Antibody variants against an Mrr restriction endonuclease domain

A loop phenylalanine, following a tyrosine and a proline, is the most distinctive residue of this site. The target is a type IV restriction endonuclease Mrr domain-containing protein from a marine sediment metagenome, and the binder is an antibody Fv. All structures and binding effects here are computed, not measured.

Target sequence: MNANRDKGHRFELKIINELKEQGFNAVSSRSESKSMDDKGVDIISDYPFFIQCKNTIRLPEPYKIFMKMPPDKPPIIIWTKNYKEDLVILRKEKSP

Starting design: VH: EVQLVESGGGLVQPGGSLRLSCAASGFTLSFYEIHWVRQAPGKGLEWVGWIIAFVGSTNYADSVKGRFTISADTSKNTAYLQMNSLRAEDTAVYYCARRKNGLLPSGKAERAREYWGQGTLVTVSS VL: DIQMTQSPSSLSASVGDRVTITCRASQDIIYFLAWYQQKPGKAPKLLIYSADTLQSGVPSRFSGSGSGTDFTLTISSLQPEDFATYYCQQRLSTRWTFGQGTKVEIK

Modelled complex:
Amino acid sequence: MNANRDKGHRFELKIINELKEQGFNAVSSRSESKSMDDKGVDIISDYPFFIQCKNTIRLPEPYKIFMKMPPDKPPIIIWTKNYKEDLVILRKEKSP
Amino acid sequence: EVQLVESGGGLVQPGGSLRLSCAASGFTLSFYEIHWVRQAPGKGLEWVGWIIAFVGSTNYADSVKGRFTISADTSKNTAYLQMNSLRAEDTAVYYCARRKNGLLPSGKAERAREYWGQGTLVTVSS
Amino acid sequence: DIQMTQSPSSLSASVGDRVTITCRASQDIIYFLAWYQQKPGKAPKLLIYSADTLQSGVPSRFSGSGSGTDFTLTISSLQPEDFATYYCQQRLSTRWTFGQGTKVEIK
Repeated sequence: MNANRDKGHRFELKIINELKEQGFNAVSSRSESKSMDDKGVDIISDYPFFIQCKNTIRLPEPYKIFMKMPPDKPPIIIWTKNYKEDLVILRKEKSP
Repeated sequence: EVQLVESGGGLVQPGGSLRLSCAASGFTLSFYEIHWVRQAPGKGLEWVGWIIAFVGSTNYADSVKGRFTISADTSKNTAYLQMNSLRAEDTAVYYCARRKNGLLPSGKAERAREYWGQGTLVTVSS
Repeated sequence: DIQMTQSPSSLSASVGDRVTITCRASQDIIYFLAWYQQKPGKAPKLLIYSADTLQSGVPSRFSGSGSGTDFTLTISSLQPEDFATYYCQQRLSTRWTFGQGTKVEIK
């Protein structure tokens, strides 16, 4: 099996479990919503953001990723690489 | 301790305007999803909309879209519901509510708690 | 929007009775269902989230079950303080929708 795909799945499951621990509902889009998965929403959740999980060496392309995601909630990317701490990429507040 | 207090309700004529406030204490409002929910006298709960002030995102129920605007003043830790073109069917108690743990769920202390204010009454009547 | 239909709209029961309230969603909401209790003049209070998980501080006589479209709230032994109106709420969508409510009256 593909080790990189398994690495991405394990990271996604980690984030799902963290959300559940905090009392949110969370399931994988791959198992529960193909249409949301295709739009780059990796987790179906009542968390206030649409989430894409990335476990990659290269920096994600957030503008392209965010443009694809539905407008119902603000999008975020949760990114990690090679056992580094997780980082969150999100849009800046517009009303400074 | 976490608290939400609504204010600004009152009597207003149809077609009029009113602004409600949701003053937050015990947490930083801009990092949480803040909802407005209303309840007409003797009726059930109806969602009105939400704001996430940190990113400037809002969403509205179809029944109020175009007439109501949700905003926040982060320096006052307060959310607002601006209601325009008011109708009799907008008569209700208006609650604000904070969803569970916020944007960056690295904090553990206040996690899976949902908080509601006491409500403020808006009456739209001739 | 996802429509939530509760049954019954009201019921009368005696202290100690087992009470069951049902909620049906117009589409599959997985397990993203919450139950609220509301007493007159008060804000709603979250009882159960994720269909079956009790919110901290809620008595164990309350329980929830179900998935998909059909959900149930059960009070195993009704107490005098349980006189209230109960609402289900879907949380699959950020555009929250509530059931119409079930008023529980003590006989």

Binder residues carry HC or LC, for heavy or light chain, and are numbered sequentially along each; residues without a prefix are the target's. The phenylalanine is F49. At the start, HC CDR-H2 lies against P48, F49 and P74, CDR-H3 meets Q22 to F24, D46 and Y47, and the light chain covers N25 to V27.

For this binder, HC N59->G is predicted to hinder binding. The CDR-H2 asparagine only grazes D72, yet with glycine the complex has no reliable placement. So faint a contact does not explain the loss, though added backbone flexibility might.

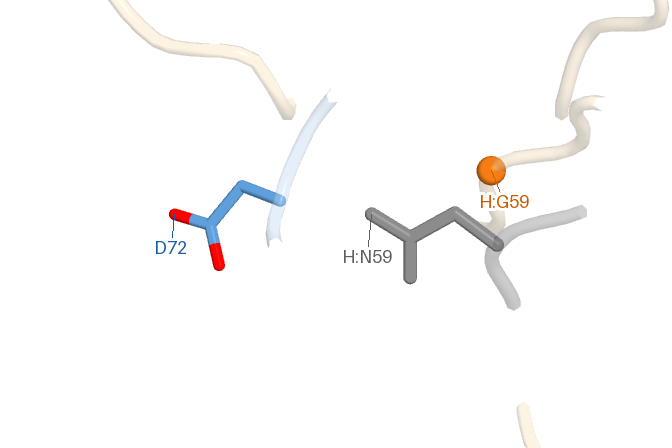
HC N59->G beside D72, with the old side chain gray, the new one orange and target residues blue. Here and below, any dashes link polar atoms that lie close in one sampled model; the text goes by what most predictions agree on, which may be fewer bonds.

The modelled effect of HC V55->L, HC L103->E and LC T94->I on target engagement is about nil. HC L55 keeps F49 but loses P74. HC E103 keeps the backbone hydrogen bond to Y47 but gives up packing on F49, while LC I94 rests on K73 as threonine does. The starting design remains the running best.

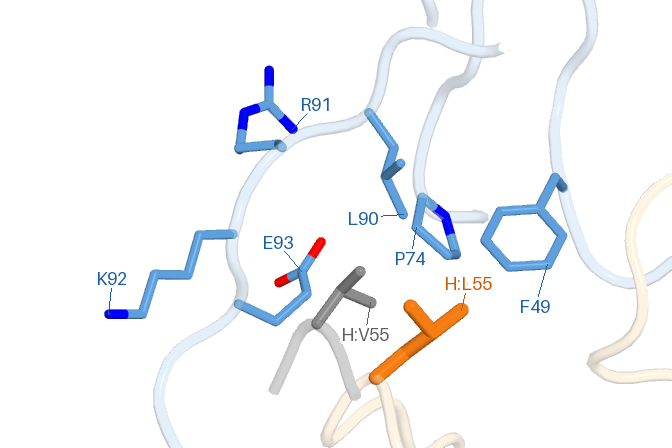
HC V55->L near F49, P74 and L90.

HC V55->Y, HC G102->W and LC F32->W together raise a flag for a large predicted affinity loss. No dependable complex emerges. LC F32 in CDR-L1 normally fits against N25, V27, I44 and S45, and HC G102 sits close to Y47. Larger rings may crowd these spots, but no single change can be blamed.

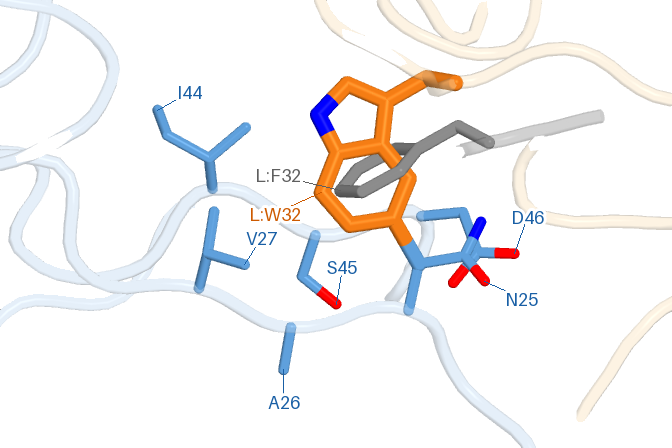
LC F32->W among N25, V27, I44 and S45.

If HC I52->F and HC V55->Y are made, predicted binding is comparable. HC F52 adds F49 to its P48 contact. HC Y55 keeps F49 and P74, reaches L90, R91 and E93, and hydrogen bonds to the R91 backbone. CDR-H3 loses hydrogen bonds to Q22 and Y47, perhaps cancelling the gain, and the pair is not kept. Tyrosine evidently can fit at HC 55.

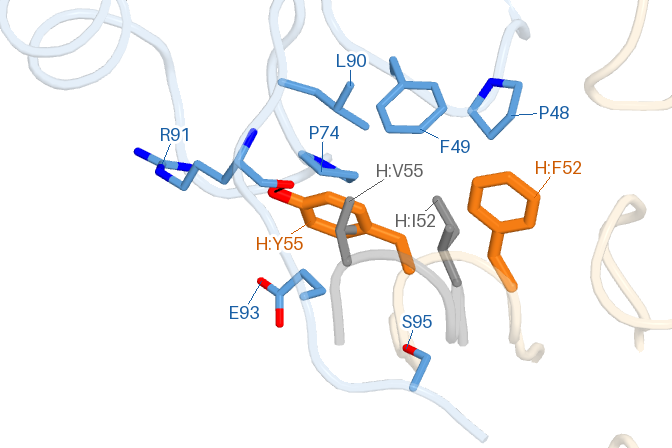
HC I52->F and HC V55->Y near P48, F49, P74 and R91.

Combining HC N101->Y, LC Y49->Q and LC R91->Y is expected to hinder binding. The model cannot place this variant with confidence. The original residues supply a hydrogen bond to Q22 and packing on F24 (HC N101), framework packing on G23 (LC Y49) and a light touch on N25 and D46 (LC R91). Any of these could matter.

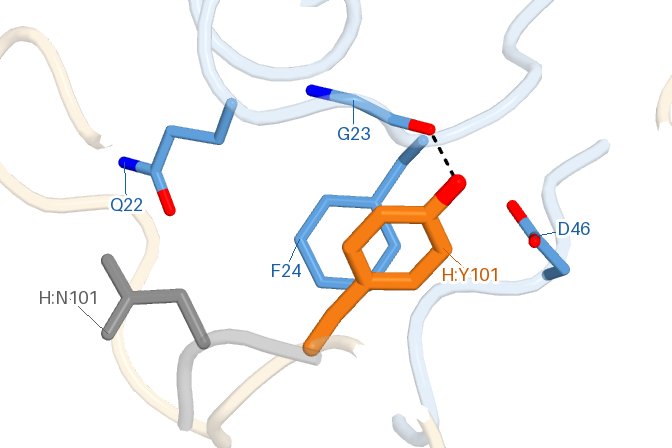
HC N101->Y near Q22, F24 and D46.

With HC A53->D and HC K100->N, computed target engagement improves. The alanine barely reaches E93, whereas aspartate forms a salt bridge with K94. HC N100 trades lysine's packing on G23 for packing on Q22 and F24 and a hydrogen bond to the Q22 backbone. HC I52 also gains F49. Either new polar pairing may contribute, and both changes enter the running best.

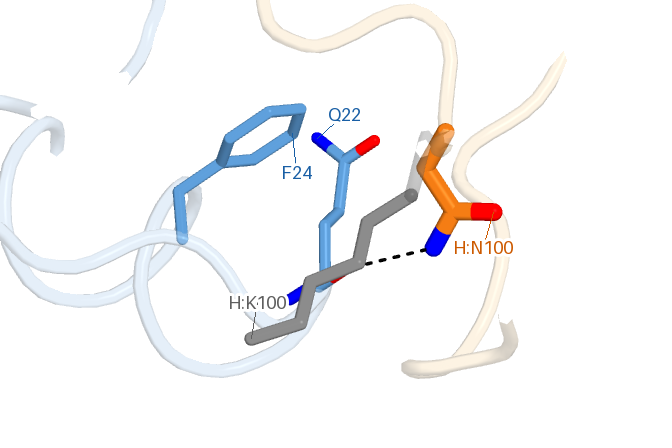
HC K100->N by Q22 and F24, with the old binder laid onto the new pose.

The flag on HC R99->K with LC S50->E is a steep drop in predicted affinity. The docking becomes uncertain. HC R99 forms a salt bridge with D46, bonds to the G23 backbone and packs on F24, while LC S50 hydrogen bonds to N25. Lysine keeps the charge but lacks arginine's flat, multi-donor head, and glutamate may be too big for the serine's place; the two effects are not separated.

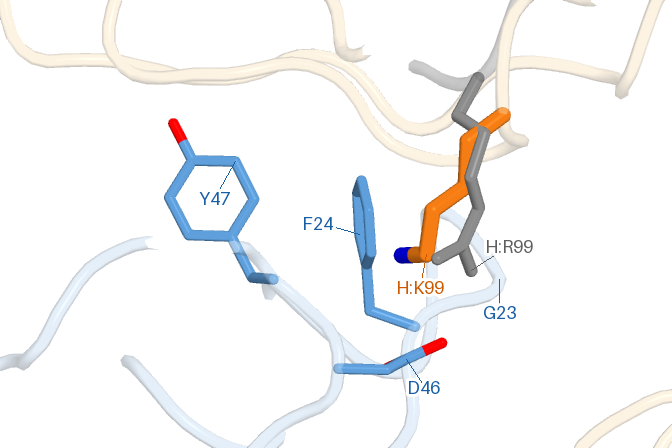
HC R99->K near G23, F24 and D46, with the variant laid onto the earlier design's pose.

If HC G102->I is made, modelled binding stays about the same. Glycine's backbone hydrogen bond to Q22 gives way to one with Y47, plus packing on P48. HC N101 loses its own bond to Y47, so the loop seems merely to redistribute its contacts. Glycine stays.

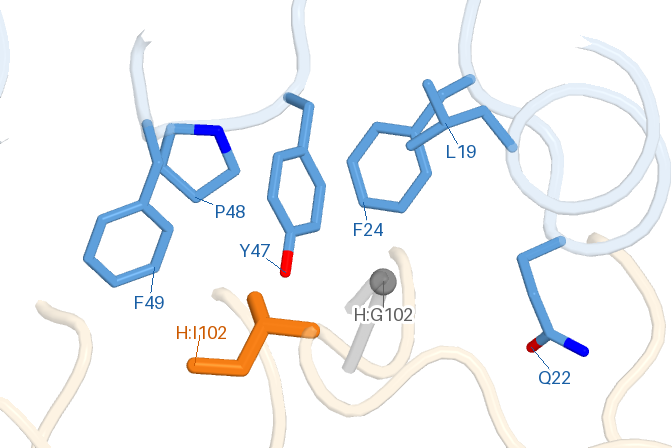
HC G102->I near Q22, Y47 and P48.

For this binder, HC N101->Q is predicted to help binding. Both residues make the same backbone hydrogen bond to Y47, and HC L104 loses its packing on F49, so the contacts do not account for the gain. The variant becomes the running best.

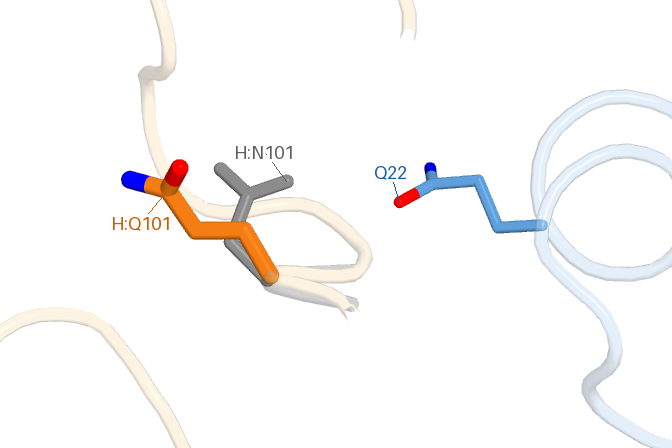
HC N101->Q beside Q22.

LC Y31->N with LC T94->S leaves computed engagement comparable to the running best. The tyrosine's packing on V27 and bond to the A26 backbone are exchanged for backbone and side-chain hydrogen bonds to N25. LC S94 keeps K73 but lets go of P48. This looks like an even trade, and it is not carried forward.

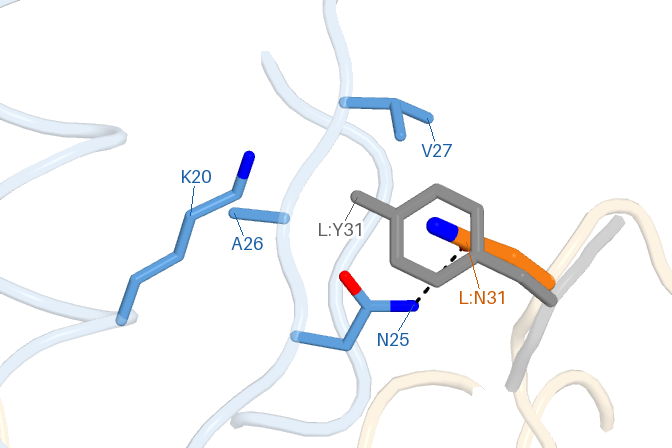
LC Y31->N near N25, A26 and V27.

HC G56->S draws a flag for a predicted affinity loss. Glycine skims K94 and S95, and serine does little more at E93 and K94. Nearby, HC W50 loses P48 and HC I52 loses F49, suggesting that CDR-H2 needs the glycine's backbone freedom to seat itself.

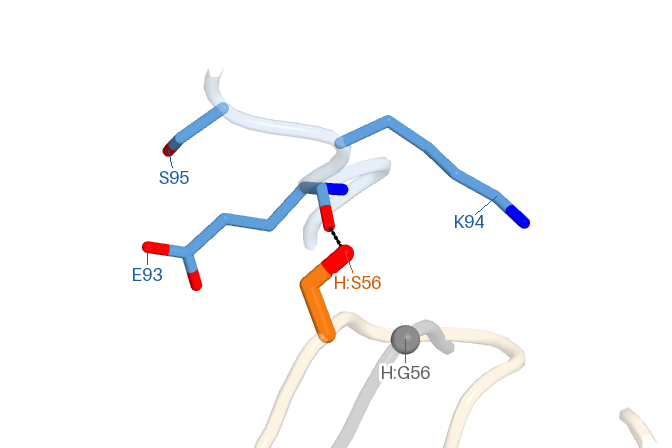
HC G56->S near E93, K94 and S95.

If HC G102->I and HC S106->D are made, binding is expected to be poorer. HC I102 bonds to Y47 and packs on P48 and F49, but HC W50, HC I52 and HC F54 lose P48, F49 and L90 respectively. Neither residue at HC 106 holds a steady contact. The isoleucine may displace CDR-H2, though it was neutral earlier, so the aspartate or the neighbouring HC Q101 could be involved.

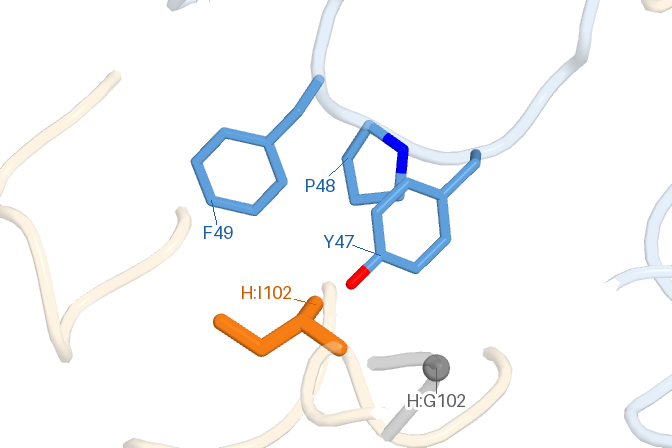
HC G102->I by Y47, P48 and F49, with the old binder laid onto the new pose.

HC I52->L is predicted to hinder binding severely. Isoleucine packs on both P48 and F49, leucine on P48 alone, and HC F54 and HC S57 come away from L90 and P74. New CDR-H3 packing does not compensate. Since both side chains are equally large and nonpolar, shape is the likely cause.

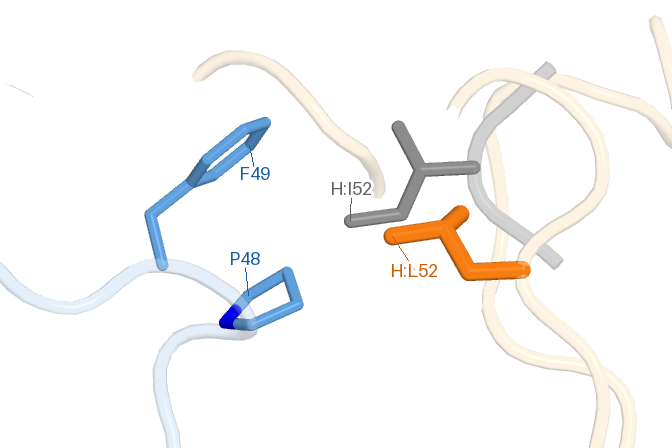
HC I52->L against P48 and F49.

The modelled effect of HC I52->L with HC S106->D is sharply reduced engagement. No convincing arrangement replaces the isoleucine's hold on P48 and F49. Leucine alone is enough for a large loss, and aspartate, at a position without a steady contact, offers no rescue.

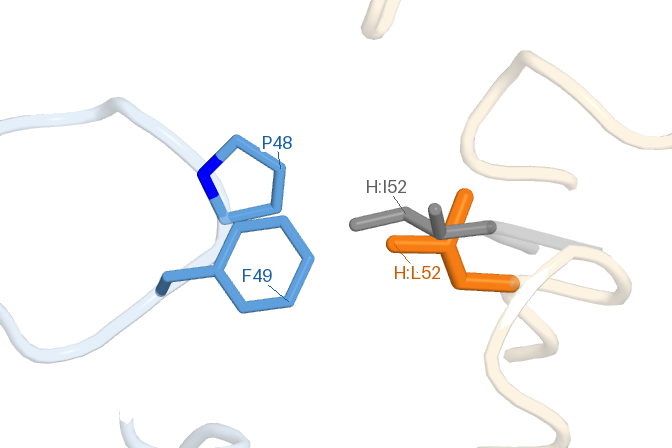
HC I52->L, from the paired variant, near P48 and F49.

On HC A112->P, LC I30->V and LC T94->W, the flag is a major predicted affinity loss. The complex is left unresolved. In the running best, HC A112 in CDR-H3 bonds backbone to backbone with E21 and packs on Q22, LC I30 covers V27 and E32, and LC T94 meets P48 and K73. This variant cannot tell which disturbance matters.

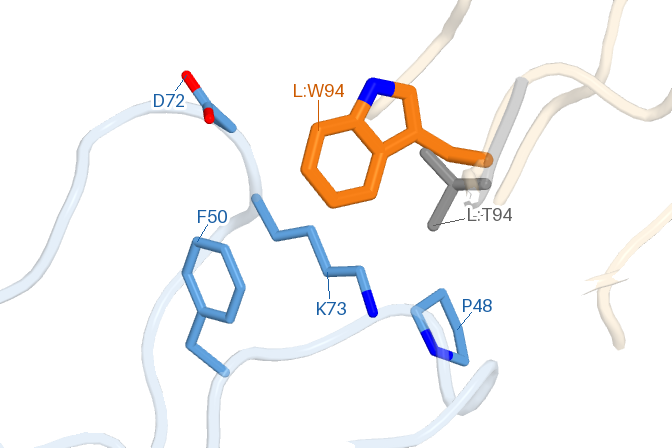
LC T94->W near P48, D72 and K73.

If HC A112->P is made alone, predicted binding is better. Proline gives up the E21 bond but packs on Q22 and G23. HC L104 now bonds to Y47 through its backbone and packs on F49 and I76, so the rigid ring may set the loop in a more useful shape. This is the new running best, and the previous loss probably involves the LC changes.

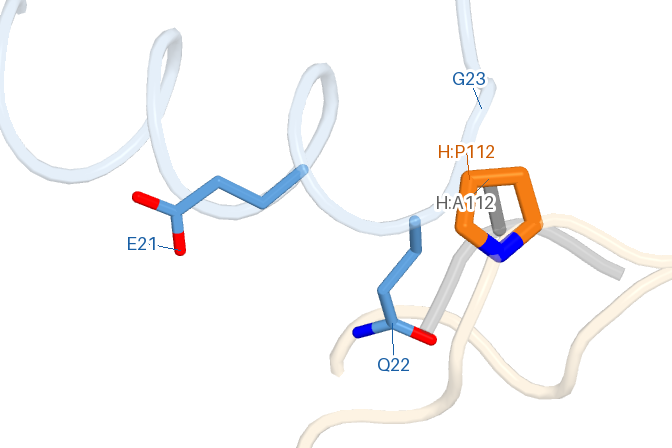
HC A112->P near E21, Q22 and G23.

Together, HC E33->D, LC I30->L and LC Y31->N are expected to help binding. HC D33 in CDR-H1 still packs on P48, LC L30 keeps E32 but leaves V27, and LC N31 again swaps A26 and V27 for hydrogen bonds to N25. LC R91 gains a salt bridge with D46, and LC T94 reaches D72. The light chain may sit better, but no change earns individual credit. All three join the running best.

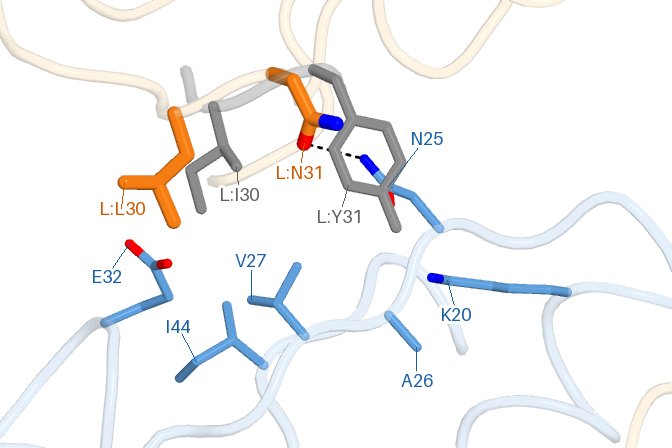
LC I30->L and LC Y31->N near N25, V27 and E32.

With HC W50->T and HC L104->K, computed engagement falls far below the running best. Threonine loses the tryptophan's packing on P48. Lysine abandons Y47, F49, I76 and V88 and lies on Q22 instead. A charge plausibly suits that nonpolar patch poorly, although the missing ring may cost as much.

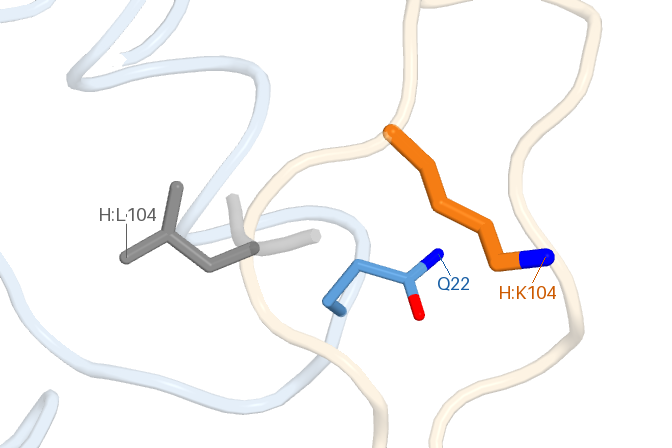
HC L104->K by Q22, with the old binder laid onto the new pose.

The best design overall carries HC E33->D, HC A53->D, HC K100->N, HC N101->Q, HC A112->P, LC I30->L and LC Y31->N. Its predicted binding is far better than the start's, and its interface is modelled with confidence.

Final design: VH: EVQLVESGGGLVQPGGSLRLSCAASGFTLSFYDIHWVRQAPGKGLEWVGWIIDFVGSTNYADSVKGRFTISADTSKNTAYLQMNSLRAEDTAVYYCARRNQGLLPSGKAERPREYWGQGTLVTVSS VL: DIQMTQSPSSLSASVGDRVTITCRASQDILNFLAWYQQKPGKAPKLLIYSADTLQSGVPSRFSGSGSGTDFTLTISSLQPEDFATYYCQQRLSTRWTFGQGTKVEIK

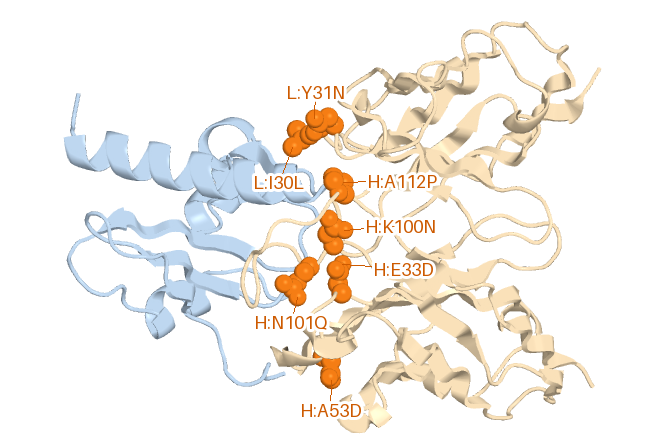
The whole final complex, with the target pale blue, the binder pale orange and side chains that differ from the start as orange spheres.

The predictions favor nonpolar cover over P48 and F49, supplied by HC W50, HC I52, HC F54 and HC V55, with HC L104 extending to I76 and V88. Around this core they favor polar partners: HC R99 and LC R91 for D46, CDR-H3 backbone bonds to Y47, and asparagines at HC 100 and LC 31 for Q22 and N25. LC F32 fills the space by V27 and I44. Proline at HC 112 and glutamine at HC 101 each improve predicted binding alone, possibly through loop shape.

The clearest changes to avoid are leucine at HC 52, serine at HC 56 and glycine at HC 59. Lysine at HC 99 or HC 104, threonine at HC 50 and tryptophan at HC 102, LC 32 or LC 94 are suspect, though tested only in combination. Extra local contacts bring no predicted gain where the neighbouring loops lose their hold.